A phenylalanine sits partway along a helix in the SMC hinge domain of human structural maintenance of chromosomes protein 1B, flanked in sequence by an arginine and a leucine. This domain is the target here, and the binder is a nanobody (VHH).

Target sequence: SVFGRLFDLCHPIHKKYQLAVTKVFGRFITAIVVASEKVAKDCIRFLKEERAEPETFLALDYLDIKPINERLRELKGCKMVIDVIKTQFPQLKKVIQFVCGNGLVCETMEEARHIA

Starting nanobody: QVQLVESGGGVVQPGRSLRLSCAASGFVSIISSMGWYRQAPGKQRELVARIYVAVGYTNYADSVKGRFTISRDNSKNTMYLQMNSLKPEDTAVYYCAATINVFRGRPKDHWGQGTQVTVSS

Here is the predicted structure of the unmutated complex.
């Protein structure tokens, strides 16, 4: 099944983090999150048949999830971006980890966007 | 291509129940959500209930909360609306809709033909 687009499913816990979350999502910000690689292939076939523009898909059963560096949580004045994102769907935590990796938002960059 | 077929409508007395069904066929794997809408004569079509296929999360119009329950049988690709404690103001044509959210821009809805529900004494 199709969950929806990343930016619709996952939000910062506070608007002050929006810039950082947007930057870390990067090219995946409009990506379509799907349950499996099979669903992604079905969507790709459908889009080709409809002659629609290609889309990026993130399949929950196919993501290559790399461990995060837990020591980054010990940095004073910074938060990991994965820790400032909320979603209603626990299954999407894997997507957040995949997309965000070890991204940080720090107070020392406040002029850019506070803790963005 | 997705096809939706509604069933289960009819005429019932106030306080009674009906169960609507919506069978989905065709390219169903790409559906992100399904929902029930209704349109009373002279009124705009309004969302009644929605279910997000991947996770089963549901959403209801305030006017039906506590009385209507949306559900889905994944093995049959069929969505249901259990309508309890029916009131005359629930009288409307009920439409099944499936939302496909893979197009750039806004989601595209596919609609069934509708089924009449009439609540009167």

Every structure and every effect on binding described here is computed rather than measured. Each mutant is made from the baseline, the best design so far, and compared with it. Numbering is sequential along each chain and follows no antibody scheme. All mutations are in the nanobody's binding loops, CDR1, CDR2 and CDR3. The starting design is the first baseline, and the calculation cannot place it reliably on the target.

## Tyrosine at 53

The mutation V to Y at position 53, in CDR2, leaves the ranking about where it was. A small branched side chain becomes a large aromatic one with a hydroxyl, but neither version has a dependable position on the target. The baseline keeps its valine.

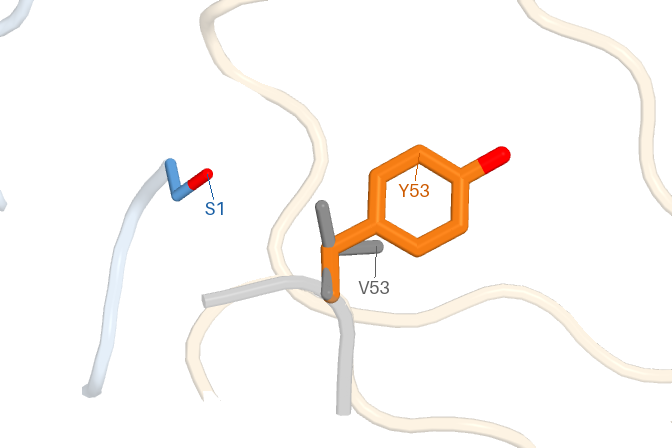
V to Y at position 53 near target S1, with the old side chain in gray, the new one in orange and the target in blue. Here and below, any dashes link polar atoms that lie close in one sampled model; some don't hold up in repeat predictions, and the text doesn't count them.

## Aspartate at 54

With A to D at position 54, also in CDR2, the mutant underperforms in silico. Aspartate adds a negative charge, which is costly to bury without a partner, though there are no reliable contacts to show whether that happens here. Alanine stays.

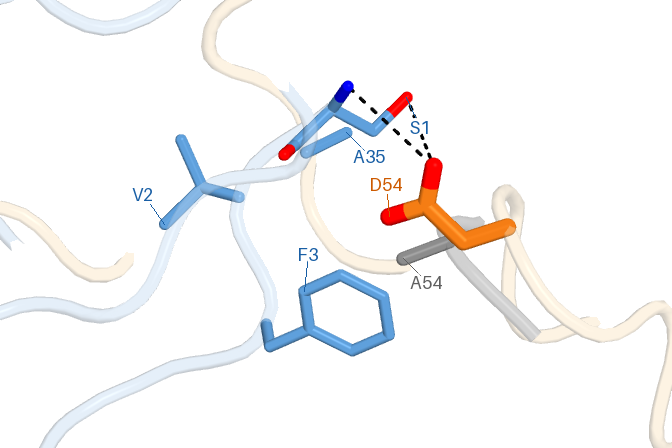
A to D at position 54, with target S1, V2, F3 and A35.

## Valine at 32

Changing S to V at position 32, in CDR1, is disfavored by the calculation. The mutation trades a small hydrogen-bonding side chain for a branched, nonpolar one. The nanobody's placement remains uncertain, so the loss is unexplained, and serine is retained.

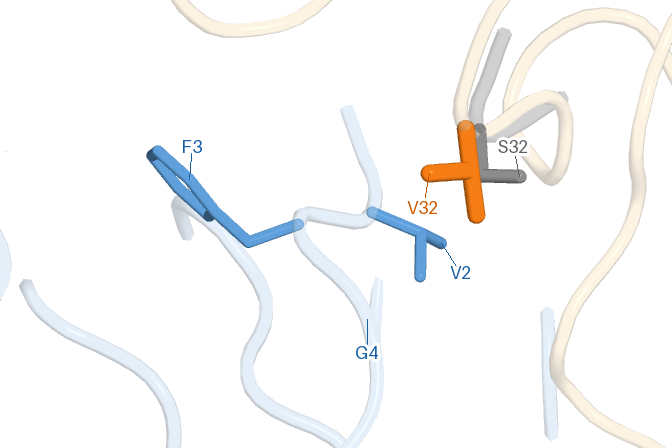
S to V at position 32, with target V2, F3 and G4.

## Positions 27, 54 and 104

This mutant combines F to Y at position 27 in CDR1, A to W at position 54 in CDR2 and R to N at position 104 in CDR3, and it ranks worse. It adds a hydroxyl and a bulky ring while removing a positive charge. With simultaneous changes and no trustworthy model of the complex, no single mutation can be blamed. None is kept.

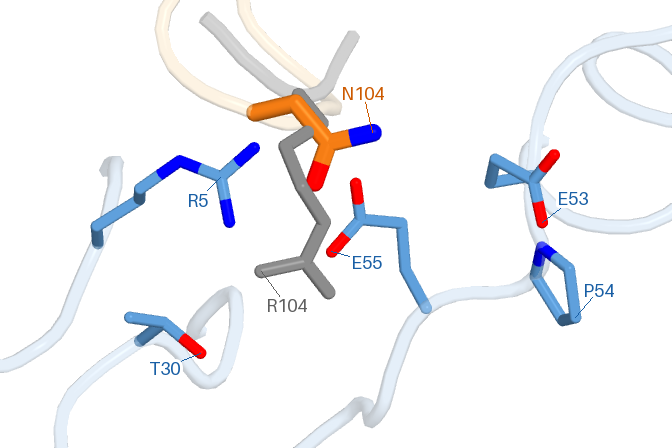
R to N at position 104, with target R5, T30, E53, P54 and E55.

## Positions 32, 102 and 103

Together, S to L at position 32, V to R at position 102 and F to H at position 103 come out behind in the prediction. CDR1 gains a nonpolar side chain, while two hydrophobic CDR3 residues become charged or polar. The binding mode is still unresolved and the effects cannot be separated. The baseline stands.

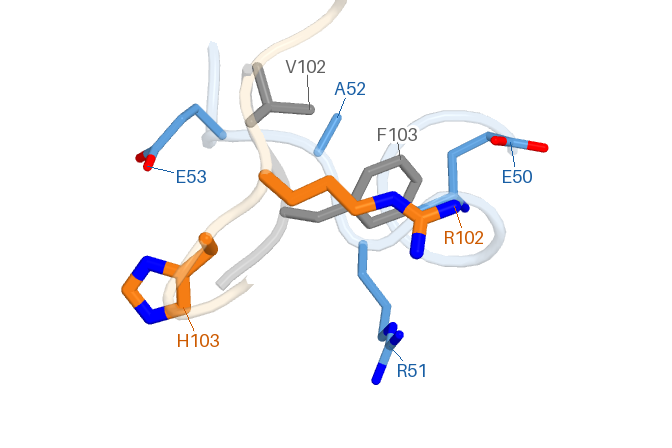
V to R at position 102 and F to H at position 103, with the old binder laid onto the new pose near target E50, R51, A52 and E53.

## Isoleucine at 55

The calculation disfavors V to I at position 55, in CDR2. Isoleucine keeps valine's branching and adds just one carbon. No settled interface is available to explain why so modest a change matters, and it is dropped.

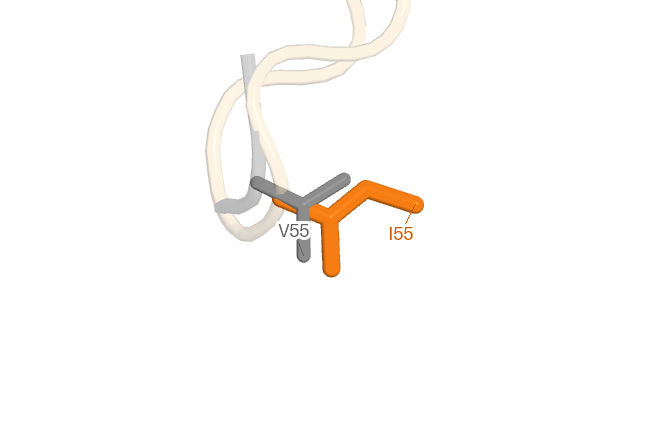
V to I at position 55, with the old binder laid onto the new pose.

## Proline at 104

The mutant with R to P at position 104 ranks worse than the baseline. Proline removes a positive charge from CDR3, restricts the backbone and takes away its hydrogen-bond donor. Any of these could contribute, but the modelled complex is too uncertain to decide. Arginine remains.

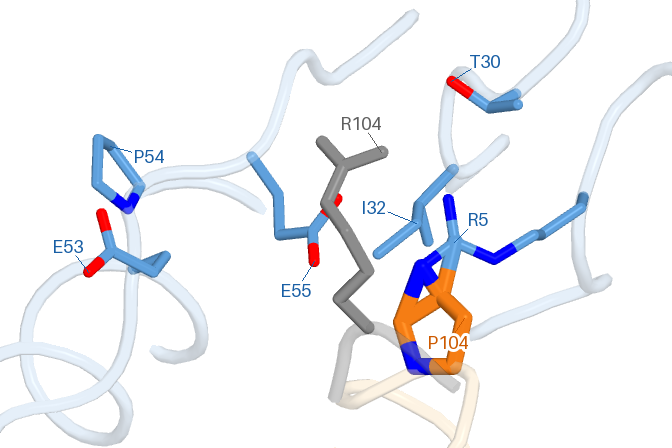
R to P at position 104, with target R5, T30, I32, E53, P54 and E55.

## Leucine at 104

At the same site, R to L at position 104 probably underperforms in silico and is not adopted. Leucine removes the charge without proline's backbone constraint. The two results hint that the arginine side chain is itself useful, although neither mutant yields contacts that can be trusted.

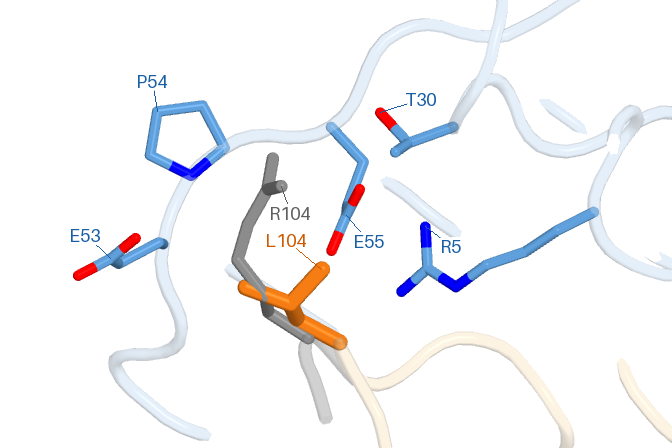
R to L at position 104, with target R5, T30, E53, P54 and E55.

## Serine at 55

The prediction for V to S at position 55 is about level with the baseline. This CDR2 position thus tolerates a smaller, polar residue better than it does isoleucine, but the nanobody still has no well-defined place on the target. Valine stays.

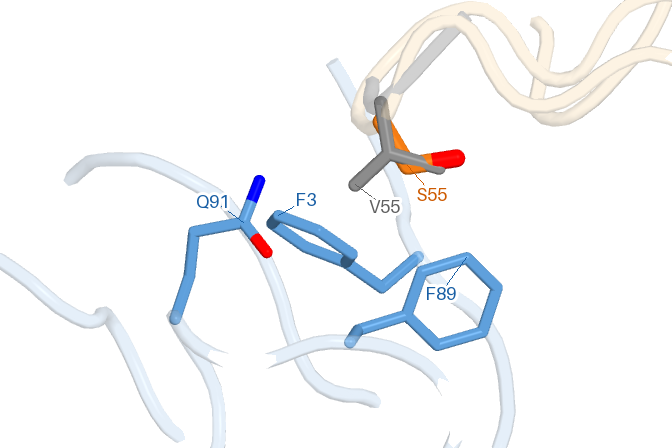
V to S at position 55, with target F3, F89 and Q91.

## Positions 30, 53 and 102

A mutant carrying I to V at position 30, V to I at position 53 and V to I at position 102 comes out far ahead in the prediction. It becomes the baseline, with all three mutations carried forward.

Each loop gains or loses just one carbon, yet the nanobody now has a clear position on the target. In CDR1, V30 rests against C43 and F46 of the target helix. In CDR3, I102 lies among target V2, I32, C43 and L47, a nonpolar cluster drawn from a loop, a strand and that helix. In CDR2, I53 only grazes target S1.

Both V30 and I102 put hydrocarbon against nonpolar surface, which plausibly shields it from water. This mutant alone cannot show how the credit divides.

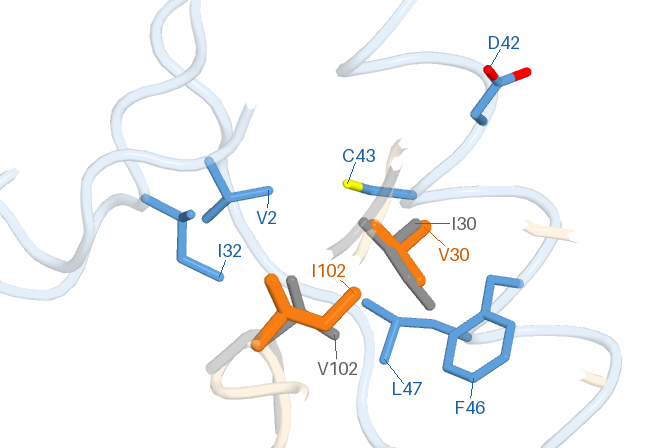
V to I at position 102 and I to V at position 30, with target V2, I32, D42, C43, F46 and L47.

## Isoleucine at 30

The reversal, V to I at position 30, ranks worse than the new baseline. Isoleucine keeps valine's contacts with target C43 and F46 and also reaches D42, while binder S29 stops resting against D42. Elsewhere, binder Q1 gains contact with target F46 and a hydrogen bond to E50, and binder I53 settles against target S1.

Added contacts evidently need not improve a design. The extra carbon may disturb how CDR1 sits on the helix. The reversal shows that V30, which is kept, contributes in its own right. Since this mutant still has a defined placement, it also suggests that one or both of the isoleucines at 53 and 102 help establish it.

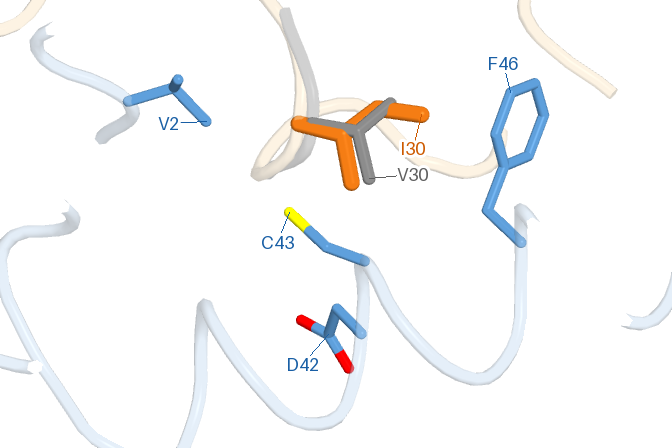
V to I at position 30, with target V2, D42, C43 and F46.

## Leucine at 30

With V to L at position 30, the mutant falls far behind in the prediction. Where valine sits against target C43 and F46, leucine leaves the whole nanobody without a reliable placement. Both larger residues lose to valine, suggesting that room is limited, and leucine's branching farther from the backbone may fit especially poorly. V30 stays.

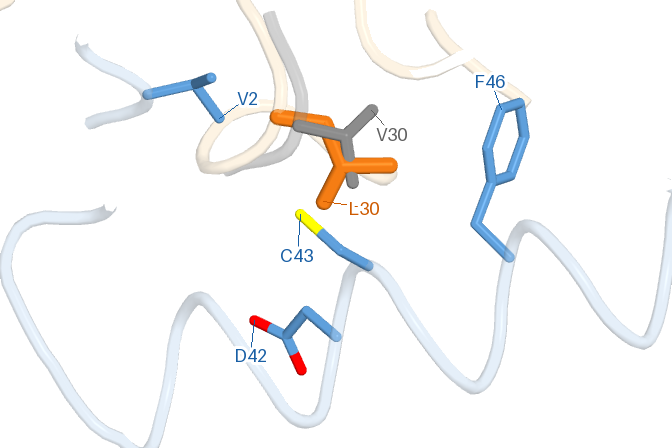
V to L at position 30, with target V2, D42, C43 and F46.

## Leucine at 100

The mutation I to L at position 100, in CDR3, underperforms in silico. Either isomer lies against target F46. In the mutant, binder V2 also meets F46, binder V30 reaches target D42, and binder R104 gains a backbone hydrogen bond to target E55, while binder S29 loses its packing against D42.

That S29 contact also disappears with isoleucine at 30, so a small shift along the helix may be a shared cost, though the contacts do not settle it. The baseline keeps I100.

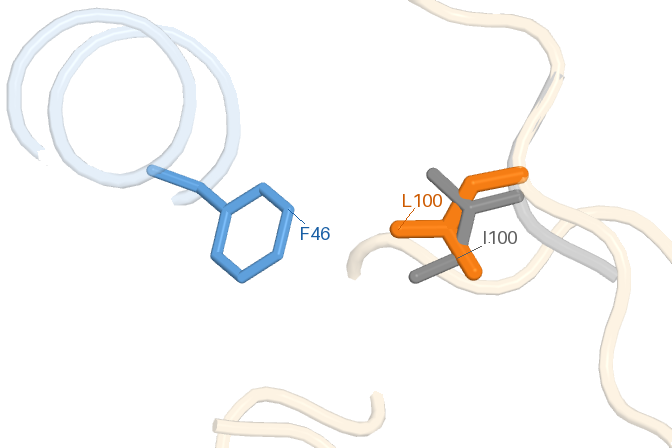
I to L at position 100, with target F46.

## Threonine at 101

The calculation slightly favors N to T at position 101, in CDR3, and threonine joins the baseline. Asparagine only brushes target V2, G4 and R5, and threonine has similarly faint contact with V2 and R5, so these contacts do not explain the gain. Threonine's branched side chain might steady the loop between binder I100 and I102.

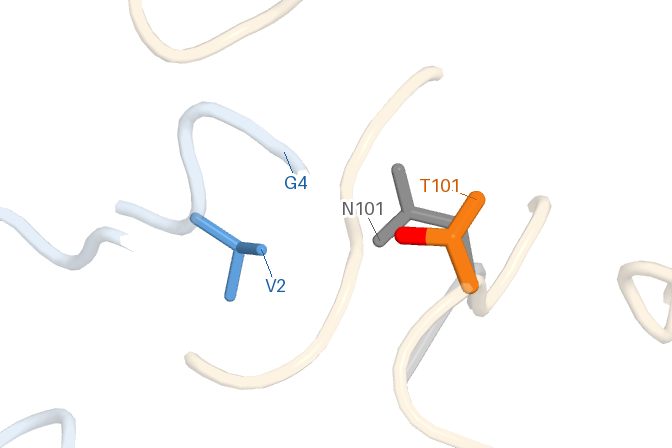
N to T at position 101, with target V2 and G4.

## Positions 27, 53 and 103

Combining F to R at position 27, I to H at position 53 and F to W at position 103 gives a mutant that ranks far worse. None of these mutations is retained.

Binder F27 lies along target R45, F46 and E49. Arginine still contacts R45 and F46 and forms a salt bridge with E49, but it also brings its positive charge close to that of R45. Histidine at 53, like isoleucine, hardly reaches target S1.

At 103, tryptophan preserves the backbone hydrogen bond to target R5 and the contacts with F46, E50 and A52, but loses L47. Neighboring binder I102 gains contact with target F46 and loses a backbone hydrogen bond to R5. Charge repulsion and a CDR3 displaced by the larger ring are both plausible causes, and this mutant cannot separate them.

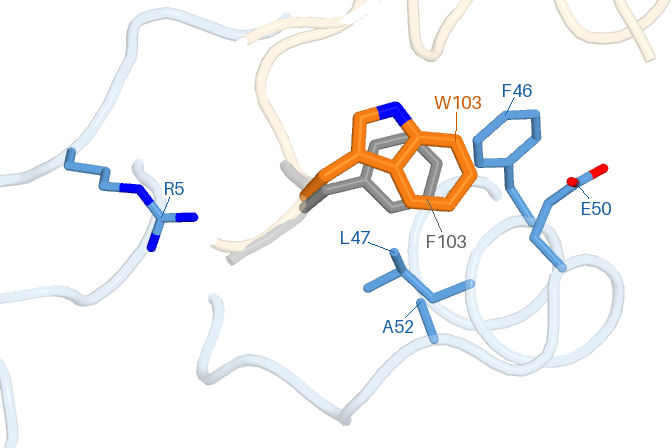
F to W at position 103, with target R5, F46, L47, E50 and A52.

## Tryptophan at 32

The mutant with S to W at position 32 slightly outperforms the baseline in silico and replaces it. Serine makes only glancing contact with target V2, whereas tryptophan forms a hydrogen bond to the backbone of target F3, in a strand.

The indole ring offers both reach and an NH donor, which may account for the small gain. Valine and leucine have no such donor, although both were tried in the starting design, and leucine only alongside other mutations.

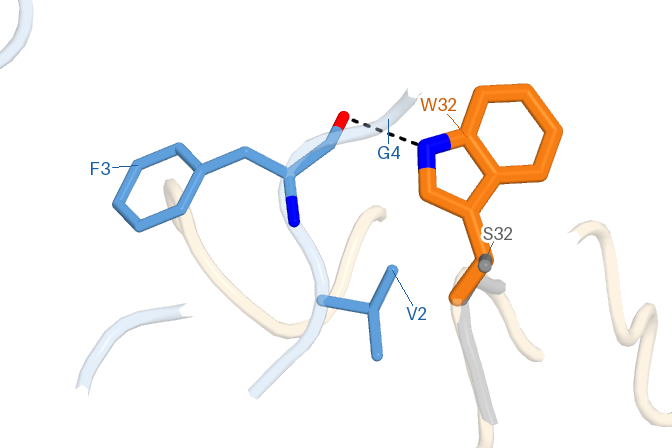
S to W at position 32, with target V2, F3 and G4.

## What this target wants from a binder

The best design overall carries I to V at position 30, S to W at position 32, V to I at position 53, N to T at position 101 and V to I at position 102. It ranks far better than the start, and its interface is predicted with confidence.

Final nanobody: QVQLVESGGGVVQPGRSLRLSCAASGFVSVIWSMGWYRQAPGKQRELVARIYIAVGYTNYADSVKGRFTISRDNSKNTMYLQMNSLKPEDTAVYYCAATITIFRGRPKDHWGQGTQVTVSS

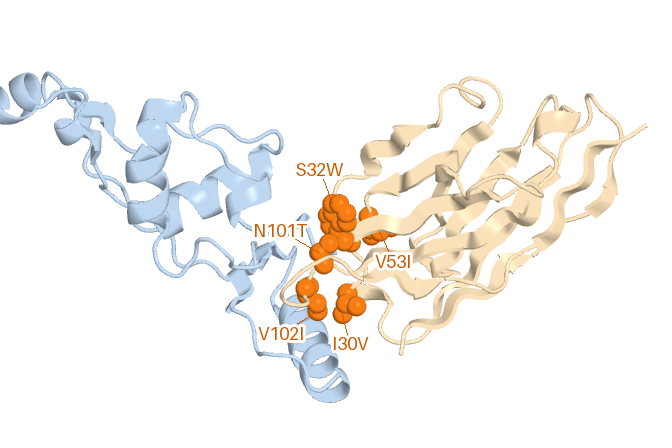
The whole final complex, with the target in pale blue, the binder in pale orange and the side chains that differ from the start as orange spheres.

The predictions favor a closely fitted hydrophobic surface around target F46, supplied by binder F27, V30, I100 and F103. Beside them, binder I102 meets target V2, I32, C43 and L47. Single mutations support valine at 30 and isoleucine at 100. The case for isoleucine at 102 and phenylalanine at 27 and 103 rests on contacts and combined mutants. CDR2 covers a second patch, with A54 against target S1 and F3, V55 against F3 and F89, and Y57 against F89.

Polar contacts complete the modelled interface. Binder S29 hydrogen-bonds to target D42, binder W32 to the backbone of target F3, and the backbones of binder T101 and F103 to target R5. Binder R104 lies along target E53 and E55, hydrogen-bonds to the backbone of P54 and forms a salt bridge with E55, suggesting that a long, positive side chain suits this acidic loop.

The calculation disfavors the larger aliphatic residues at 30 and leucine at 100. In the starting design it also disfavors valine at 32, aspartate at 54, isoleucine at 55, and proline or probably leucine at 104. A positive charge beside target R45 and a larger ring at 103 deserve caution, though neither is tested alone. Above all, the predictions favor nonpolar side chains of closely matched size and branching against the target helix.